# Interface review of a minibinder against an MxaD family protein

The target is an MxaD family protein from Bacteroidota, possibly a single domain of it.

Target sequence: MGNVSVTKSINVSAQSAWEELSSFKGIENYSPIAKSVTTGEGTGATRVCTMPDGAEIDEILNKVDNDNMHFQYAINSEPFPVTGYVSDVKVKPTGDNSCEITWACTYNSAEEVEANMNGLFGGFYNLIIDGLEGHLN

Starting binder sequence: SMTPREQRKAILFQILTDLFVEIMRQVKKYLRLRRRLNAANAASGVPEEDEENATPEQREIKRQMREVNQVLKELQEALQETLDAMD

A model of the two together, with the target as the first chain:
Amino acid sequence: MGNVSVTKSINVSAQSAWEELSSFKGIENYSPIAKSVTTGEGTGATRVCTMPDGAEIDEILNKVDNDNMHFQYAINSEPFPVTGYVSDVKVKPTGDNSCEITWACTYNSAEEVEANMNGLFGGFYNLIIDGLEGHLN
Amino acid sequence: SMTPREQRKAILFQILTDLFVEIMRQVKKYLRLRRRLNAANAASGVPEEDEENATPEQREIKRQMREVNQVLKELQEALQETLDAMD
């Protein structure tokens, strides 16, 4: 089972980061994703993300906990060669204009590709968090 | 207008995007080769670990899988280096 967790501190308020992330909208504004379309709001909302090569990632928001600034989402296995992908995203205030973001997932893949998928997901989370900081500042 | 620092980050962002796409392509290629190897193992009756009796097809598929693994290693190293440069 693959397991990834990326934790980074950024210079934006927890509330700003939480509102942007938990909206489940506009990820193309702070990530390599070319386009995203969201249907619904809150728990049960779906999002289709289109990568620059045209691959589509279907996502569903499993839960949103506004009190603890934590949401969980799952993806369709396509285009990734994984099953059971679930990600937890958490925001923790560290000051009036700073927060810590943890972006984590678990998934299953063939053992032979697990290290590569860990690298891919971890790199992607690292990039999104940095992009979010740039977007909001 | 973009500062030099902002221009550098935009370039690094594009490099990371290209790396993500290429890593995914190579992982999918590896898995396609794995399916072909499994089929070749079954068709020949020669287990994968039996290098002495490997068929030409098994040897060629294994060679391609090693090549993809080497490319993936290089791509992952480039990914990490590019992420480090973003700081």

All structures and binding effects described here are computed predictions, not measurements.

## Helix 1 near target P81 and V113

L31V, in the binder's first helix, is predicted to be harmful relative to the starting design, which serves as the reference until a mutant improves on it. Leucine spans target P81 and V113, whereas valine reaches only P81, and several contacts shift elsewhere along the helix. The shorter side chain probably cannot bridge this nonpolar patch.

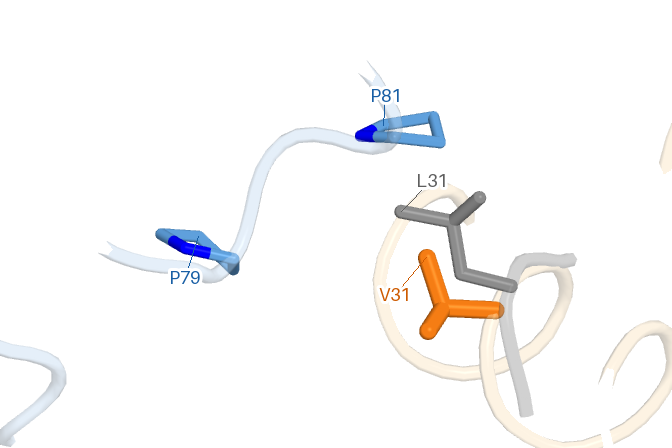
L31V near target P79 and P81, with the old binder laid onto the new pose, the old side chain gray, the new one orange and target residues blue. The close-ups each come from a single predicted structure, whose polar contacts are dashed; some don't hold up in repeat predictions, and the text doesn't count them.

V27F is predicted to be very harmful. One helical turn from binder L31, the valine rests against target V113 and M117. The mutant yields no reliable model of the complex, so its contacts cannot be read, but a phenyl ring may simply be too large for the space.

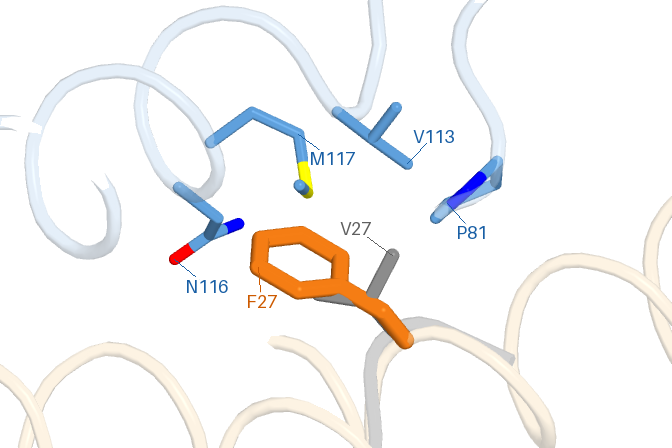
V27F laid onto the reference pose, beside target P81, V113, N116 and M117.

Back at binder position 31, the prediction for L31S is strongly harmful. Serine gives up target V113 and only grazes P79, F80 and P81. Binder V27 also loses target V113, and gains elsewhere, including a salt bridge from binder K28 to target D53, do not compensate. Together with the valine result, this suggests that the position needs both reach and nonpolar surface.

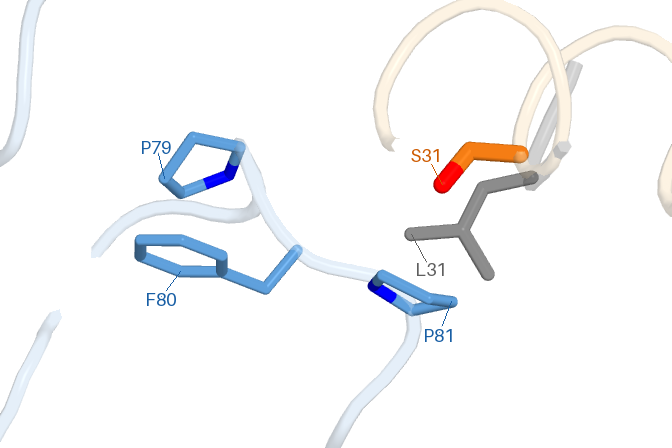
L31S with target P79, F80 and P81, the old binder laid onto the new pose.

K28Y is predicted to be harmless but no better, so the reference keeps lysine. Lysine lies against target P79 and hydrogen-bonds to its backbone. Tyrosine does the same, adding a bond to the backbone of target E78 and contact with P81, while binder Y30 loses touch with target V113. Extra contacts at one position need not improve the whole design.

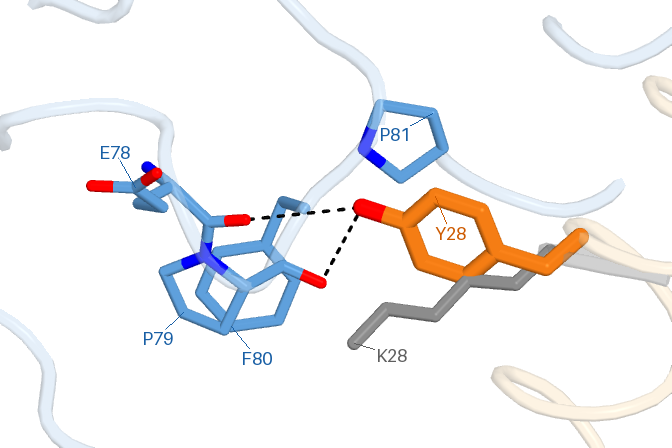
K28Y beside target E78, P79, F80 and P81.

## Helix 2 along the target's helical face

In the binder's second helix, L79H is predicted to be harmful. Leucine only skims target G119 and G123, while histidine sits against G123. Meanwhile, binder F20 loses target P32, G123 and L127 and picks up M51. The polar ring may disturb the nearby hydrophobic packing more than its own contact is worth.

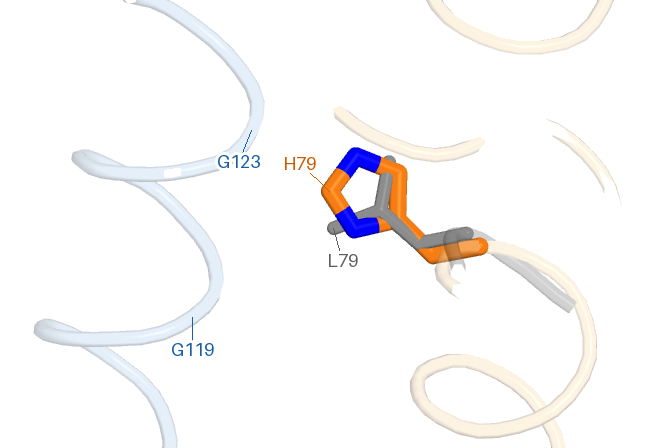
L79H opposite target G119 and G123.

A harmful effect is also predicted for Q76R. The binder's glutamine makes hydrogen bonds with target N116, including to its backbone. Arginine still touches and bonds to that residue but loses the backbone bond. A compact amide, able both to donate and to accept, probably fits better than a long, charged side chain.

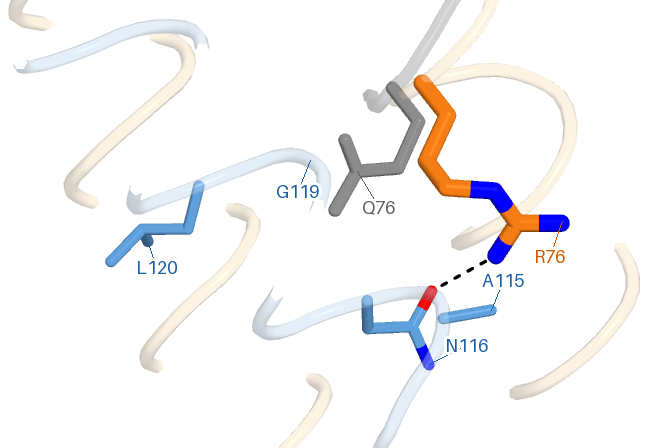
Q76R with target A115, N116, G119 and L120.

## The hydrophobic center and its edges

F20L, in helix 1, is predicted to be very helpful, and this mutant becomes the reference. Phenylalanine contacts target P32, L120, G123, F124 and L127, of which leucine retains L120, G123 and F124. Elsewhere, binder M86 gains target D130 and binder T17 loses target P52. The contacts alone do not explain so large a gain. One possibility is that a smaller aliphatic side chain settles more easily over target G123, where the lack of a side chain allows a close approach.

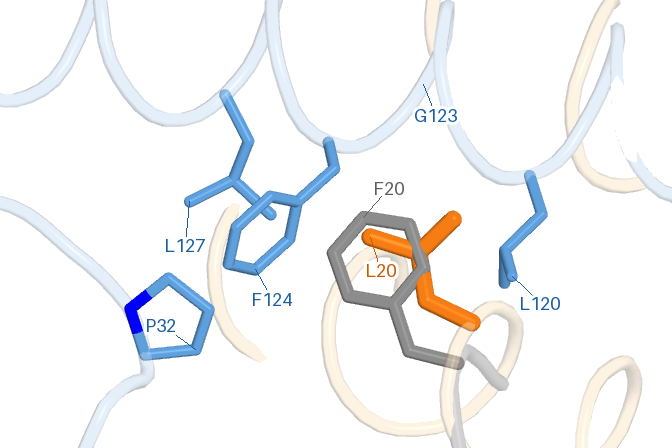
F20L among target P32, L120, G123, F124 and L127.

Adding M24L one turn along is predicted to be helpful, and the reference now carries F20L+M24L. Methionine touches target F80, P81 and L120, while leucine keeps F80 and L120. With no new partner to credit, the benefit may come from shape, or from leucine having less flexibility to lose on binding.

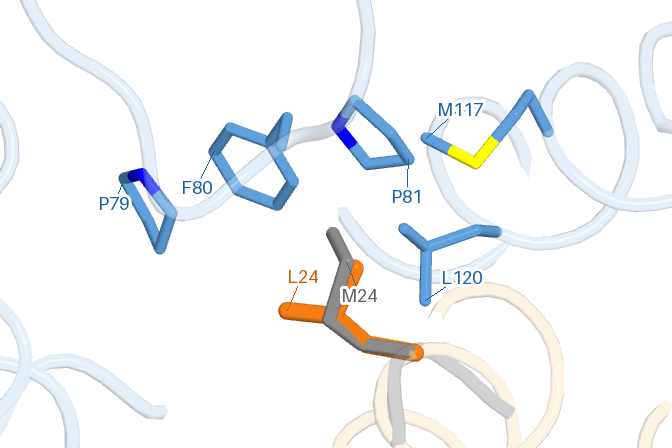
M24L with target P79, F80, P81, M117 and L120.

M86L, at the end of helix 2, is predicted to be harmless and is not carried forward. Leucine stays against target D130 but lacks methionine's contact with target L127, which therefore seems to contribute little from this position.

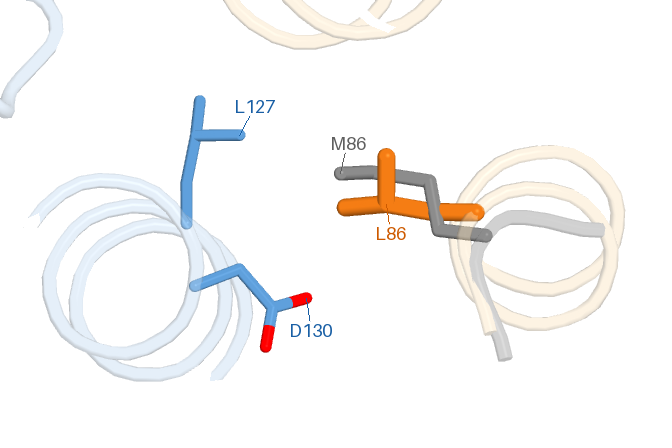
M86L beside target L127 and D130.

The prediction for L20R is very harmful. The reference leucine nestles against target L120, G123 and F124, whereas the arginine mutant cannot be placed on the target with confidence. A likely reason is the cost of burying a long, charged side chain on a nonpolar surface.

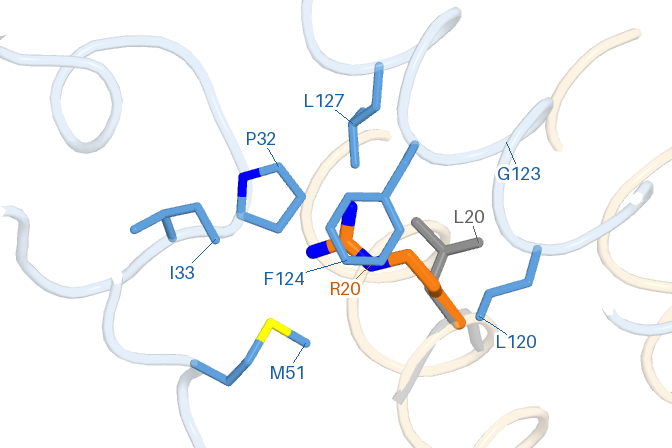
L20R laid onto the reference pose, among target P32, I33, M51, L120, G123, F124 and L127.

L20Y is predicted to be strongly harmful as well. Tyrosine hydrogen-bonds to the backbone of target G123 and F124 and reaches L127, but it abandons L120. Binder L24 also loses target L120, and binder L83 loses target N126. As with phenylalanine, an aromatic ring appears to fit poorly here, and the added hydrogen bonds do not rescue it.

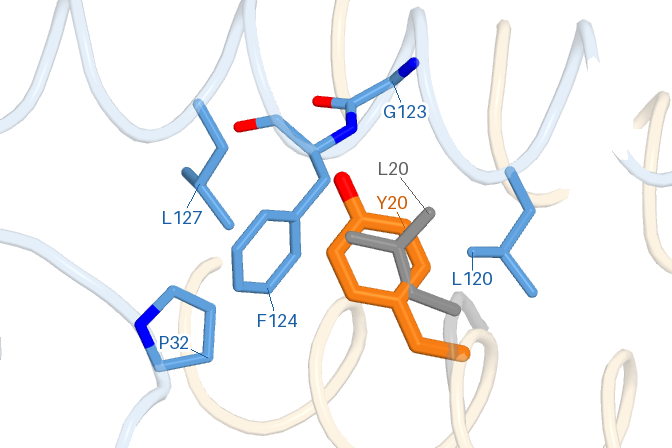
L20Y with target P32, L120, G123, F124 and L127.

For L20I, the predicted effect is harmless, with no gain to displace leucine from the reference. Isoleucine holds target L120 and F124 while letting go of G123. The variants at this position point to a preference for a medium-sized aliphatic side chain, with some freedom in its branching.

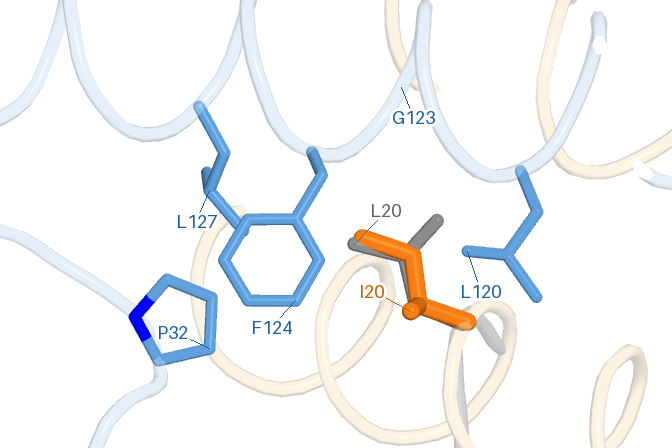
L20I facing target P32, L120, G123, F124 and L127.

F13Y, earlier in helix 1, is predicted to be harmless and leaves the reference unchanged. Phenylalanine lies against target S31, P32 and L127. Tyrosine keeps P32 and L127 and adds hydrogen bonds to the backbone of target Y30 and L127. Those bonds may only repay the cost of taking the hydroxyl out of water.

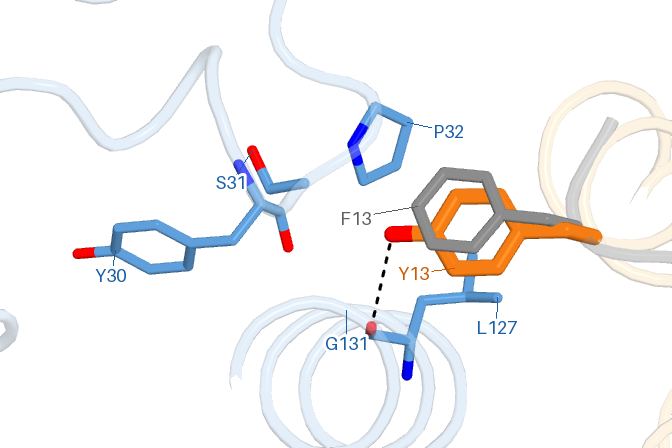
F13Y near target Y30, S31, P32, L127 and G131.

I23T also comes out harmless in the prediction, and it is not kept. Threonine touches target L120 just as isoleucine does, so this helix 1 position seems to accept a smaller, more polar residue. Binder Q76 loses its hydrogen bonds to target N116 without evident cost, which suggests that a lost bond alone does not account for the Q76R result.

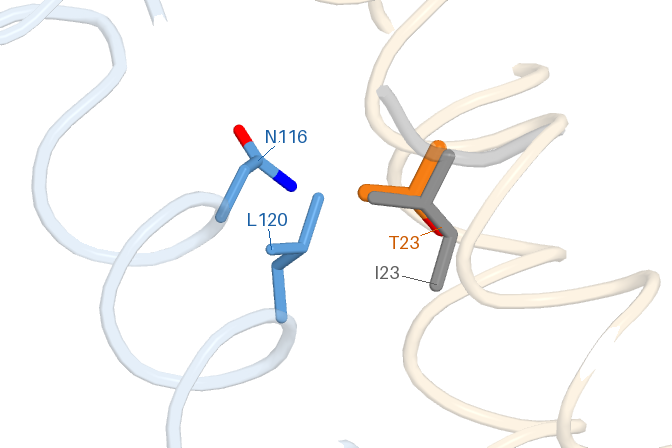
I23T beside target N116 and L120.

## The target's P52 loop and the binder scaffold

V21M is predicted to be helpful and joins F20L+M24L in the reference. Before the mutation, this helix 1 valine touches only target P52. Methionine extends across target M51, P52 and D53. Its longer, flexible side chain probably covers surface that valine cannot reach, including the target's own nonpolar methionine.

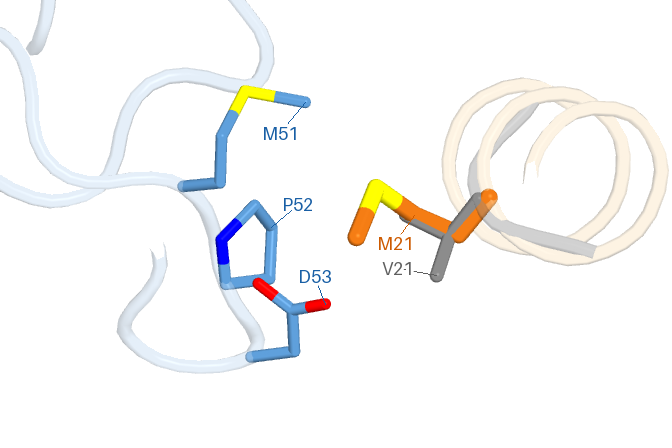
V21M with target M51, P52 and D53.

In helix 2, I61L is predicted to be harmless, and isoleucine stays. Neither side chain makes a lasting contact with the target, consistent with a conservative swap away from the interface having little effect.

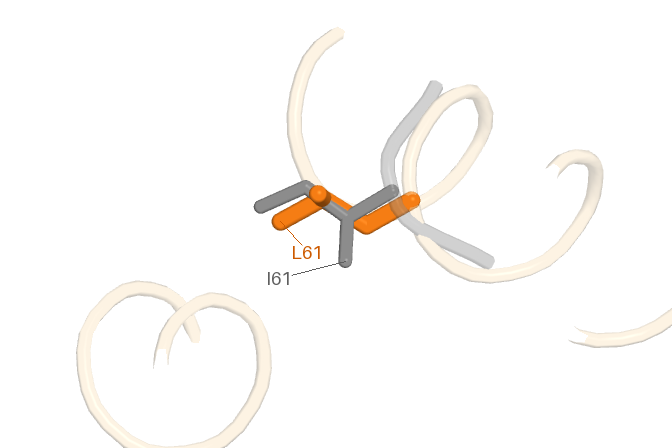
I61L, with no target residue close enough to be drawn.

## The whole interface

The best design is F20L+M24L+V21M. It is predicted to be far better than the start, and its interface is modelled with confidence.

Final binder sequence: SMTPREQRKAILFQILTDLLMEILRQVKKYLRLRRRLNAANAASGVPEEDEENATPEQREIKRQMREVNQVLKELQEALQETLDAMD

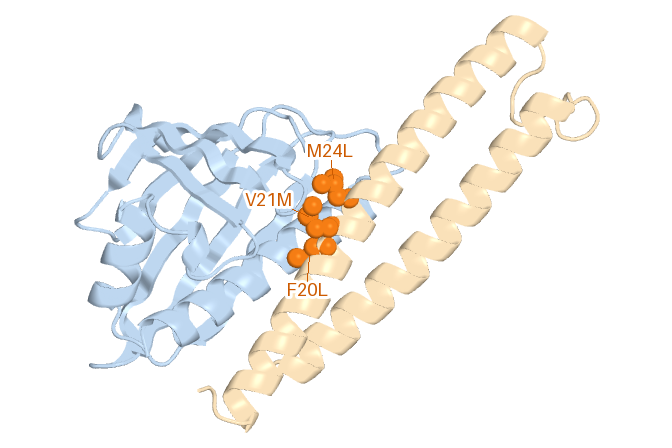
The final complex, with the target pale blue, the binder pale orange and the side chains changed by F20L+M24L+V21M as orange spheres.

The predictions favor a closely fitted nonpolar face on binder helix 1. The largest gain comes at position 20, which prefers leucine or isoleucine against target L120 and F124. Beside it, leucine at 24 suits target F80 and L120, and methionine at 21 reaches target M51, P52 and D53. Farther along, the preference is for a small valine at 27 against target V113 and M117, and for leucine at 31, long enough to span target P81 and V113.

Around this face, glutamine is favored over arginine at binder position 76, opposite target N116. Binder Y30 and R34 form a hydrogen bond and a salt bridge, respectively, with target E112, although no mutant tests their value. Binder positions 13, 23, 28, 61 and 86 each tolerate the one substitution tried.

On the binder, the predictions argue against aromatic residues or arginine at 20, a bulky ring at 27, shorter side chains at 31 and histidine at 79. Overall, they favor matching side-chain size to the target's nonpolar surface over adding hydrogen bonds.